Researcher: The target is a histidine kinase from bacteria, a member of the sensor proteins that relay signals by passing on a phosphate group. The chain may be only one domain of it. The binder is a nanobody of 120 residues.

Target sequence: MSSDIPFPAPKTGKVTFTVQKNVADLRTLFHQLNNQLGIILANAELLESRSDRNDVTVRARHIVSSTVEAIALTDSIRDCTGCSGK

Starting nanobody: QVQLQESGGGLVQAGGSLRLSCAASGSTDSIFRNGWYRQAPGKQRELLASIITEDNTVYADSVKDRFTISRDNAKNTVYLQINSLKPEDTAVYYCNSRILNSGRNVDLYWGQGTQVTVSS

Computed backbone of the complex, before any changes:
Amino acid sequence: MSSDIPFPAPKTGKVTFTVQKNVADLRTLFHQLNNQLGIILANAELLESRSDRNDVTVRARHIVSSTVEAIALTDSIRDCTGCSGK
Amino acid sequence: QVQLQESGGGLVQAGGSLRLSCAASGSTDSIFRNGWYRQAPGKQRELLASIITEDNTVYADSVKDRFTISRDNAKNTVYLQINSLKPEDTAVYYCNSRILNSGRNVDLYWGQGTQVTVSS
Repeated sequence: MSSDIPFPAPKTGKVTFTVQKNVADLRTLFHQLNNQLGIILANAELLESRSDRNDVTVRARHIVSSTVEAIALTDSIRDCTGCSGK
Repeated sequence: QVQLQESGGGLVQAGGSLRLSCAASGSTDSIFRNGWYRQAPGKQRELLASIITEDNTVYADSVKDRFTISRDNAKNTVYLQINSLKPEDTAVYYCNSRILNSGRNVDLYWGQGTQVTVSS
């Protein structure tokens, strides 16, 4: 009578619902984050191209570079979370 | 690879208007930012306007009253409407695009430019 003990079925219902809701919220947050990074990038590019002060231009260039890297990292994080809504 | 081609420049009298176009071809699905610049003789290239996702826009203060950037995604084309033109607006106008590549690189592509000449 005690030949087999089946492995219990996974309890996934609540976890599955939570993950699906969190993914939709994350997609909205990634979209909002990319918009803000884009605005930061555009303003830094304005400073870089329009200032005649070398110290401002150098700082703006660093902001451009770091913002570009942040955009790329945000895209990688989105891919890891399964939020690739493209 | 993305290729950009500007058009719509020309000779116009002061007070006039032009609509510049920037047509994109190639791998255009990953464009996250388009910009319009200009370069007058002997001057550095300067950013005028950017358009980002959801058609958010950023303008240089000196042109925000007269210039409007817009995008038609169906045509892969970005526009710059330039109104109330002044002789000081005489320049070559360039568009560019920043592209997010699958290798997590962000590349910058430039068009070849279109001449705008404003006569007094």

What does the site look like?

Modeller: It is all helix. One stretch offers Asn34, Asn35, Leu37, Gly38, Ile39, Leu41, Ala42, Asn43, Glu45, Leu46, Ser49 and Arg50. The other offers Val64, Val68, Ile71, Ala72, Asp75, Ser76 and Asp79. So there is a greasy middle, with Glu45 and Arg50 toward one end and acidic Asp75 and Asp79 on the second stretch. Numbers run sequentially along each chain, not by an antibody scheme. All structures and binding outcomes here are computed; none is measured.

Researcher: How does the starting nanobody sit there, as modelled?

Modeller: In CDR1, Phe32 lies against target Leu41 and Ile71, and Arg33 pairs with Glu45. In CDR2, Ile52 covers Gly38 and Ile39, Thr53 hydrogen-bonds to Asn35, Glu54 to His31, and Val58 meets Ala42. In CDR3, Arg98 also pairs with Glu45, Leu100 touches Ala72 and Asp75, Arg104 reaches Ser76, and Val106 meets Val68. The framework helps too: Glu46 forms a salt bridge with Arg50. This is the first current lead.

Researcher: Start in CDR2, with I52S + E54N. What happens?

Modeller: A large predicted loss; the current lead stays. Ile52 had covered Gly38 and Ile39, and Glu54 had bonded to His31. With both swaps, the model finds no dependable placement, so no new contacts can be read. Small, polar Ser probably suits the greasy patch poorly, though the pair doesn't separate the two effects.

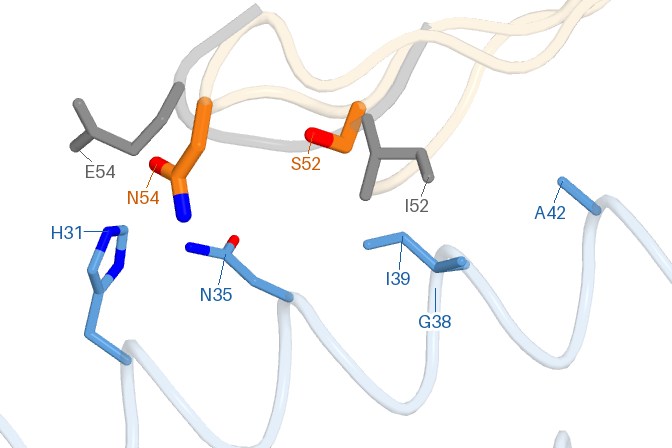
Close-up of I52S + E54N laid onto the earlier design's pose, with the old side chains gray, the new ones orange, and target His31, Asn35, Gly38, Ile39 and Ala42 blue. Here and below, any dashes link polar atoms that lie close in one sampled model; a bond that most other predictions lack is treated as absent in the text.

Researcher: Next, E54D + L108E, one swap in CDR2 and one in CDR3.

Modeller: No real change by the score, so neither swap is carried forward. Asp54 keeps the negative charge of Glu54 and its hydrogen bond to His31, and adds one to Asn35. Leu108 had no steady contact; Glu108 now sits near Glu45, a like charge. The small gain and the mild clash may offset each other.

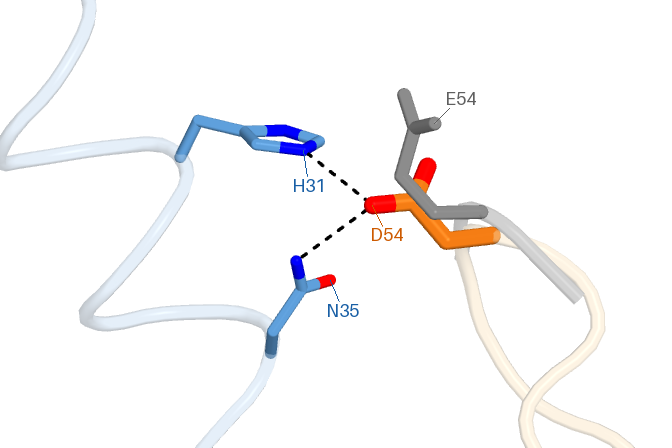
Close-up of E54D beside target His31 and Asn35.

Researcher: What about R33D + T53V, which touches CDR1 and CDR2?

Modeller: This variant is superior by the score, and both swaps enter the current lead. Arg33 gives up its salt bridge with Glu45, and Asp33 only grazes Leu41. Thr53 gives up its hydrogen bond to Asn35, while Val53 rests against Asn34 and Asn35. Phe32 shifts from Leu41 toward Asn34 and Leu37, Tyr37 gains a hydrogen bond to Glu45, and Arg104 loses Ser76. Arg98 still pairs with Glu45, so Arg33 is perhaps dispensable. Which swap earns the gain is unknown.

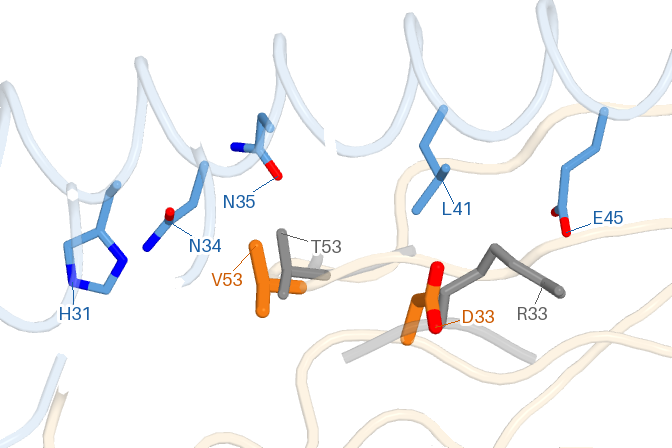
Close-up of R33D + T53V with target His31, Asn34, Asn35, Leu41 and Glu45.

Researcher: Now CDR3 on that new lead: R98L + L100M.

Modeller: Strongly disfavored by the calculation, so the lead is unchanged. Arg98 had lain along Leu41 while pairing with Glu45, and Leu100 had touched Asp75. In the variant the predicted complex loses its settled arrangement. Leu98 has no charge to offer Glu45, which is a plausible reason, but Met100 changes at the same time.

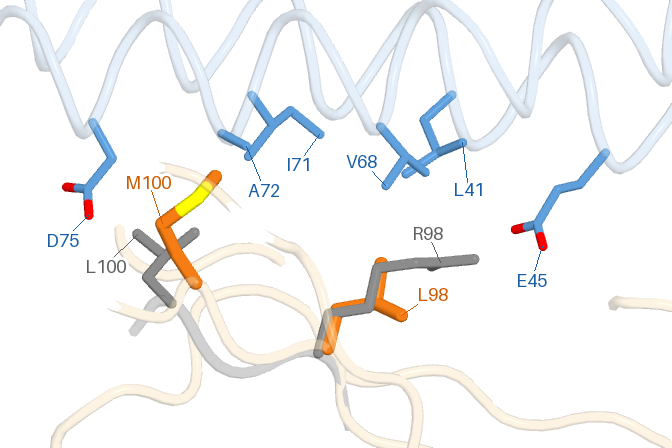
Close-up of R98L + L100M laid onto the earlier design's pose, with target Leu41, Glu45, Val68, Ile71, Ala72 and Asp75.

Researcher: And S50A + S102D, again CDR2 with CDR3?

Modeller: The predicted effect is neutral, and the current lead stays. Ser50 brushes Ala42, and so does Ala50. Ser102 lies at the fringe near Asp75 and Asp79, and Asp102 does the same. With so little contact before or after, both positions probably matter little, even though Asp102 adds a negative charge near two others.

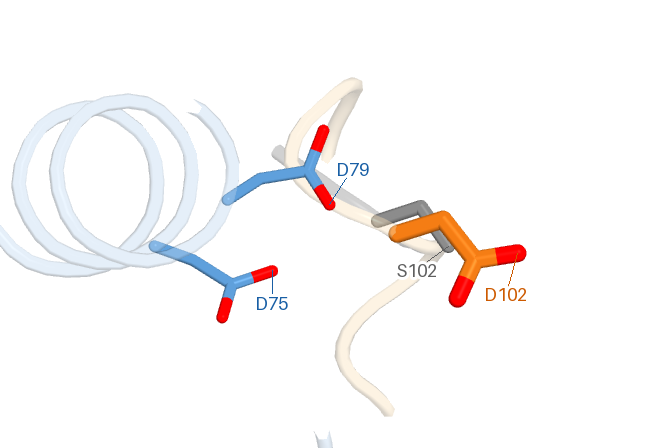
Close-up of S102D near target Asp75 and Asp79.

Researcher: Try F32S + V53N, in CDR1 and CDR2.

Modeller: The predicted effect is negative, and large; neither swap is kept. Phe32 had been in contact with Asn34, Leu37, Gly38 and Ile71, and Val53 with Asn34 and Asn35. The variant has no trustworthy bound model to compare. Ser32 is much smaller than Phe and lacks its aromatic ring, so a loss of greasy cover is likely, with the share owed to Asn53 unresolved.

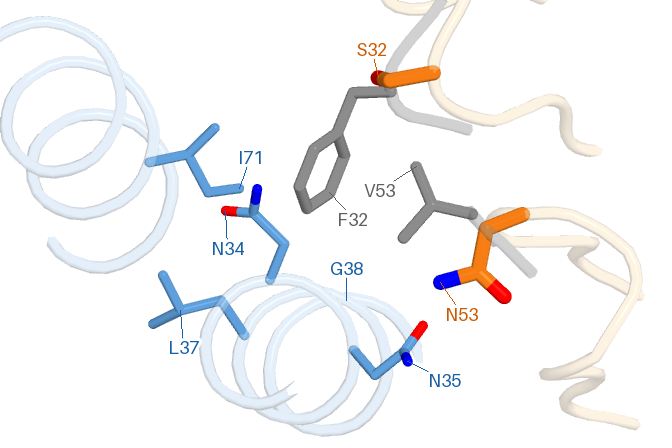
Close-up of F32S + V53N laid onto the earlier design's pose, with target Asn34, Asn35, Leu37, Gly38 and Ile71.

Researcher: What does D33G + N56A do?

Modeller: It is far inferior by the score, and the lead holds. Asp33 had only a glancing contact with Leu41, whereas Asn56 in CDR2 had a hydrogen bond to Asn35. The prediction no longer places the variant reliably. Ala56 cannot make a side-chain hydrogen bond, which may be the costlier change, but nothing here tests it alone.

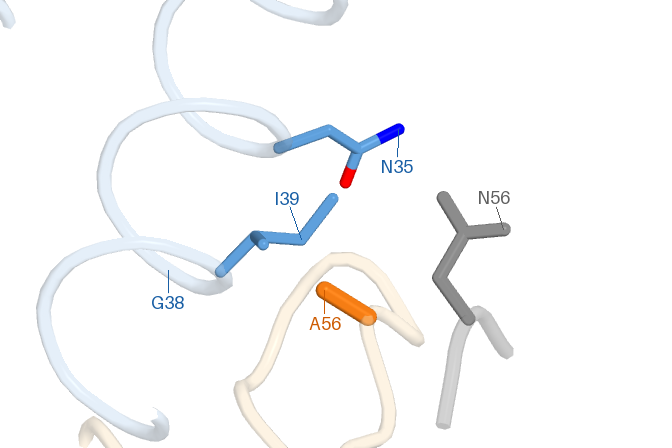
Close-up of N56A with target Asn35, Gly38 and Ile39.

Researcher: Back to Phe32, this time as F32N + E54Y.

Modeller: Another large predicted loss, with the current lead kept. Phe32 had its four contacts, Asn34, Leu37, Gly38 and Ile71, and Glu54 now bonded to Asn35. Neither replacement has a readable contact, because the modelled binding mode falls apart. Asn32 is polar and lacks the ring, a poor match for the greasy residues, if that swap is the cause.

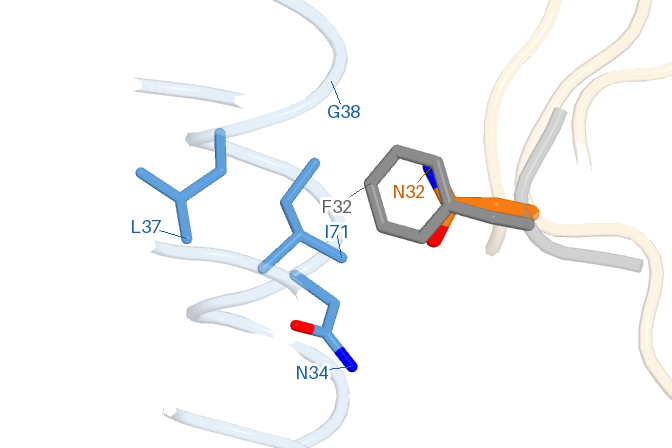
Close-up of F32N with target Asn34, Leu37, Gly38 and Ile71.

Researcher: Then a larger aromatic at the same place: F32W + L100Y.

Modeller: The calculation disfavors it heavily, so Phe32 and Leu100 remain. Trp32 keeps aromatic character, yet the variant gets no reliable pose. Both new side chains are bulkier than the old ones, so crowding is a possible reason. The pair cannot show whether Trp32 or Tyr100, which replaces a contact with Asp75, does the harm.

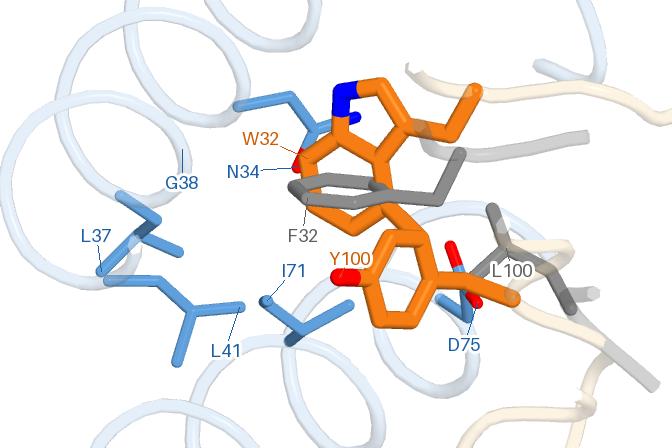
Close-up of F32W + L100Y with target Asn34, Leu37, Gly38, Leu41, Ile71 and Asp75.

Researcher: In CDR3, how does R98Y + S102K fare?

Modeller: Badly: the predicted loss is large, and the lead does not move. Arg98 had paired with Glu45 and covered Leu41; Ser102 had only skimmed Asp75 and Asp79. No firm interface is modelled for the variant. Tyr98 is neutral, so the lost charge pairing is the likelier explanation, although Lys102 comes along with it.

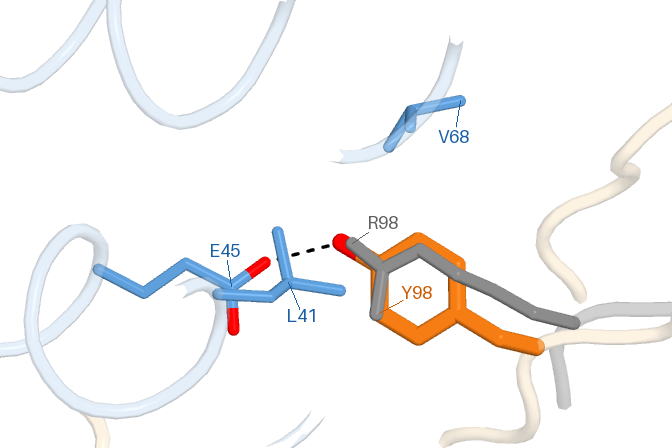
Close-up of R98Y with target Leu41, Glu45 and Val68.

Researcher: Two tyrosines in CDR2, S50Y + I52Y?

Modeller: Far inferior by the score; the current lead is retained. Ser50 had merely brushed Ala42, while Ile52 had covered Gly38 and Ile39. The model cannot settle on how this variant would bind. Tyr is much larger than Ser and bulkier than Ile, so there may be no room for one or both.

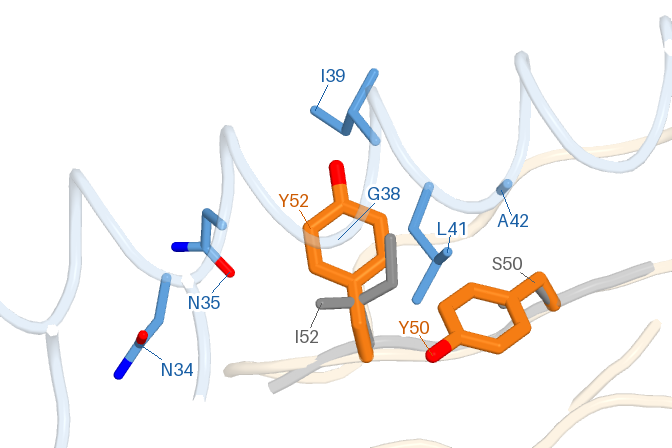
Close-up of S50Y + I52Y laid onto the earlier design's pose, with target Asn34, Asn35, Gly38, Ile39, Leu41 and Ala42.

Researcher: V53T + R98Y puts the starting residue back at 53 and repeats Tyr98. Does the new partner change anything?

Modeller: No, the predicted effect is again strongly negative, and the lead stands. Val53 had rested on Asn34 and Asn35, and Arg98 had held Glu45 and Leu41. Once more the complex has no dependable model. Tyr98 now fails beside two different partners, which strengthens the inference that a positive charge is needed opposite Glu45.

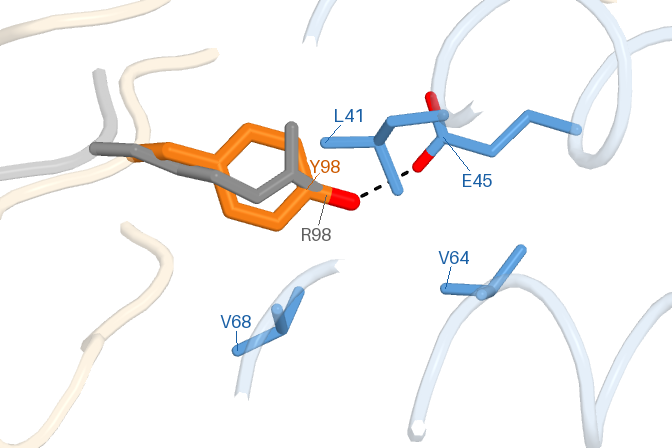
Close-up of R98Y with target Leu41, Glu45, Val64 and Val68.

Researcher: And S50D + R98S?

Modeller: A large predicted loss, so both positions stay as they are. Ser98 is short and uncharged, and cannot replace the salt bridge Arg98 makes with Glu45. That is the probable reason, but Asp50 also brings a new negative charge where Ser50 had only touched Ala42 lightly. The variant's placement is too uncertain to divide the blame.

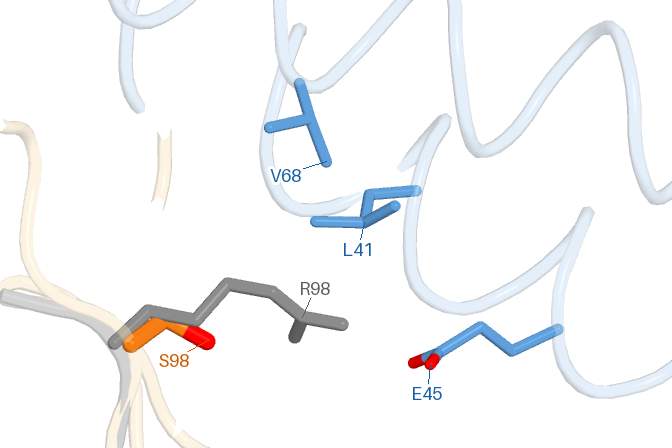
Close-up of R98S laid onto the earlier design's pose, with target Leu41, Glu45 and Val68.

Researcher: Consider Y59L + L100R, at the end of CDR2 and in CDR3.

Modeller: Level with the lead by the score, and not carried forward. Tyr59 and Leu59 both just reach Leu46. Arg100 forms a salt bridge with Asp75 and lies against Ile71, but comes near the like charge of Arg78. Elsewhere, Tyr37 loses its hydrogen bond to Glu45, Leu47 loses Ala42, Val53 loses Asn34, and Asp33 ends up near Glu45, also a like charge. Gains and losses seem to cancel.

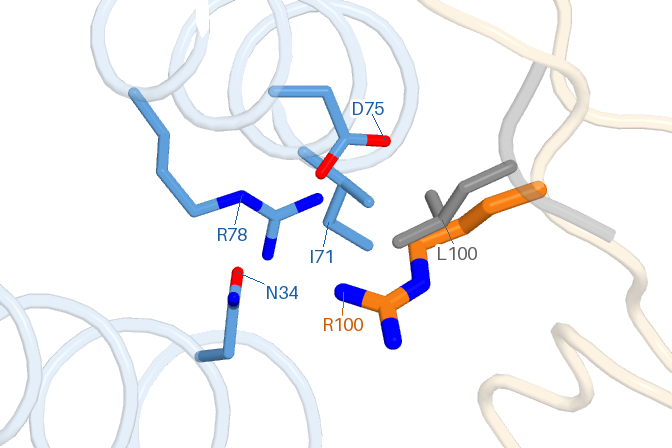
Close-up of L100R with target Asn34, Ile71, Asp75 and Arg78.

Researcher: What about E54Y + Y59F?

Modeller: No meaningful predicted change, and the current lead stays. Tyr54 trades Glu54's hydrogen bond to Asn35 for contact with His31, a swap of one modest contact for another. Phe59 touches Leu46 as slightly as Tyr59 did. Tyr37 loses its bond to Glu45 and Val53 its contacts with Asn34 and Asn35, yet the score holds, so those contacts are probably not decisive.

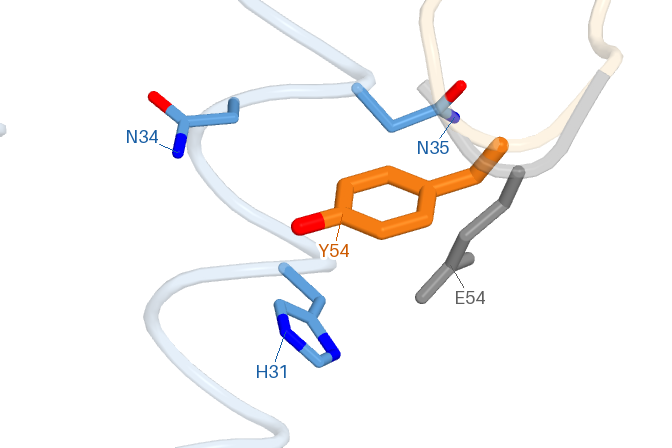
Close-up of E54Y with target His31, Asn34 and Asn35.

Researcher: E54L + V106Q changes CDR2 and the far part of CDR3. Your reading?

Modeller: Strongly disfavored by the calculation; neither swap is adopted. Val106 had covered Val68, Ile71 and Ala72, and Gln106 keeps only a slight touch on Val68. Polar Gln likely suits that greasy surface less well. Leu54 sits against Asn35 instead of hydrogen-bonding to it. Asn56 gains Ile39 and Leu100 gains Ile71, but Phe32 loses Leu37, Tyr37 loses Glu45 and Leu47 loses Ala42.

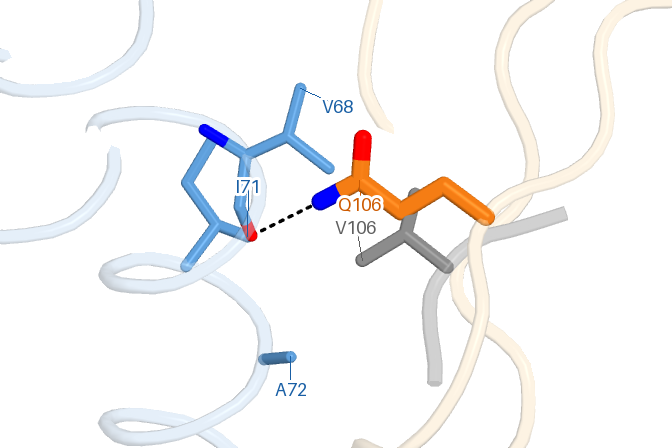
Close-up of V106Q with target Val68, Ile71 and Ala72.

Researcher: Another pair in CDR2: I52T + V58M.

Modeller: The predicted effect is negative and large, leaving the lead intact. Ile52 had covered Gly38 and Ile39, and Val58 had met Ala42. The variant yields no settled interface. Thr52 is smaller and more polar than Ile, which may weaken the greasy contact, while Met58 is longer than Val; the two remain entangled.

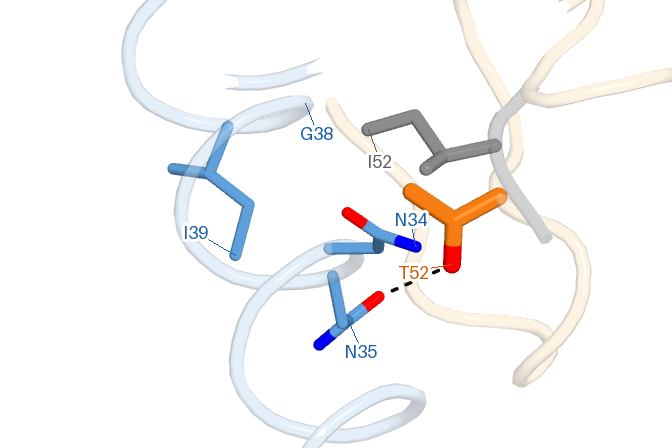
Close-up of I52T with target Asn34, Asn35, Gly38 and Ile39.

Researcher: And V58P + N101T?

Modeller: Far inferior by the score, and dropped. Pro58 still touches Ala42, so the direct contact doesn't explain the result. Thr101 loses a faint contact with Asp75. The clearer losses are nearby: Glu46 no longer lies against Arg50, Leu47 loses its backbone hydrogen bond to Arg50, and Val53 loses Asn34. Those may account for it.

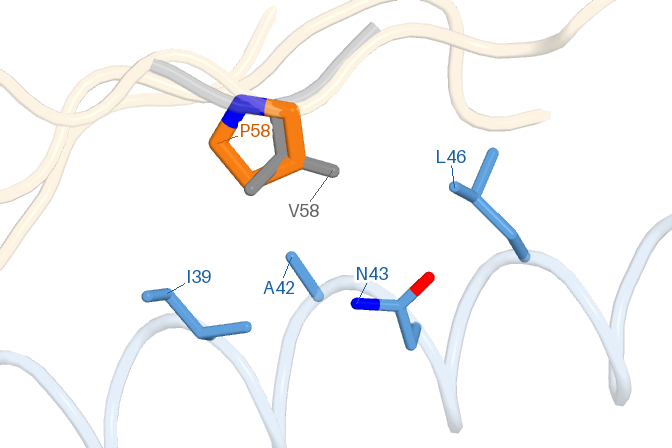
Close-up of V58P with target Ile39, Ala42, Asn43 and Leu46.

Researcher: Now D33S + V53G, the two positions that R33D + T53V had changed.

Modeller: A clear predicted gain: both swaps join the current lead. The contacts don't explain it. Asp33's graze on Leu41 and Val53's contacts with Asn34 and Asn35 vanish, and neither Ser33 nor Gly53 has a steady contact of its own. Phe32 loses Leu37, Tyr37 loses its hydrogen bond to Glu45, and Ile52 loses Ile39. The one listed gain is Glu46 against Ser49.

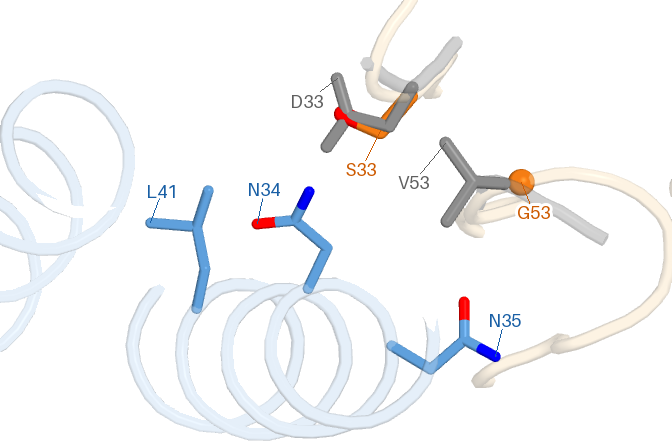
Close-up of D33S + V53G with target Asn34, Asn35 and Leu41.

Researcher: Where does the design end up?

Modeller: That last variant is the overall best. Against the starting nanobody it carries R33S + T53G, and the total predicted gain is large, with a confidently modelled interface.

Final nanobody: QVQLQESGGGLVQAGGSLRLSCAASGSTDSIFSNGWYRQAPGKQRELLASIIGEDNTVYADSVKDRFTISRDNAKNTVYLQINSLKPEDTAVYYCNSRILNSGRNVDLYWGQGTQVTVSS

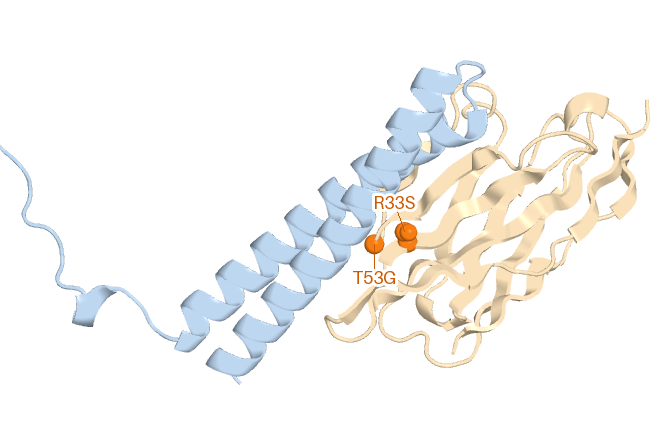
The whole final complex, with the target pale blue, the binder pale orange, and the side chains that differ from the start as orange spheres.

Researcher: So what does this target want from a binder?

Modeller: The predictions favor a greasy core with a charged anchor at each side. Phe32 belongs against Asn34, Gly38 and Ile71: Ser, Asn and Trp all fare far worse there, though always with a partner swap. Ile52 should stay a medium-sized greasy residue over Gly38, since Ser, Thr and Tyr all come with large losses. Val58 and Val106 look best kept as well, but each rests on paired tests.

Arg98 is the best-supported charge. It pairs with Glu45 and covers Leu41, and Leu, Ser and Tyr all fail there, Tyr with two partners. On the framework, Glu46 pairs with Arg50, and Leu47 adds backbone hydrogen bonds to Ser49 and Arg50; neither was varied. Asn56 hydrogen-bonds to Asn35 and is worth keeping, although N56A was tried only alongside D33G.

Some places are forgiving. Position 54 accepts Asp or Tyr, 59 accepts Leu or Phe, and 50 accepts Ala. Position 100 tolerates Arg, which can pair with Asp75, at no predicted gain.

At 33 and 53, Ser and Gly together are favored over the Arg and Thr of the start, despite making no steady contact. Their separate shares are unknown, and a longer contact list is not a safe guide. What to avoid is polar or oversized replacements in the greasy core, and any loss of the positive charge facing Glu45.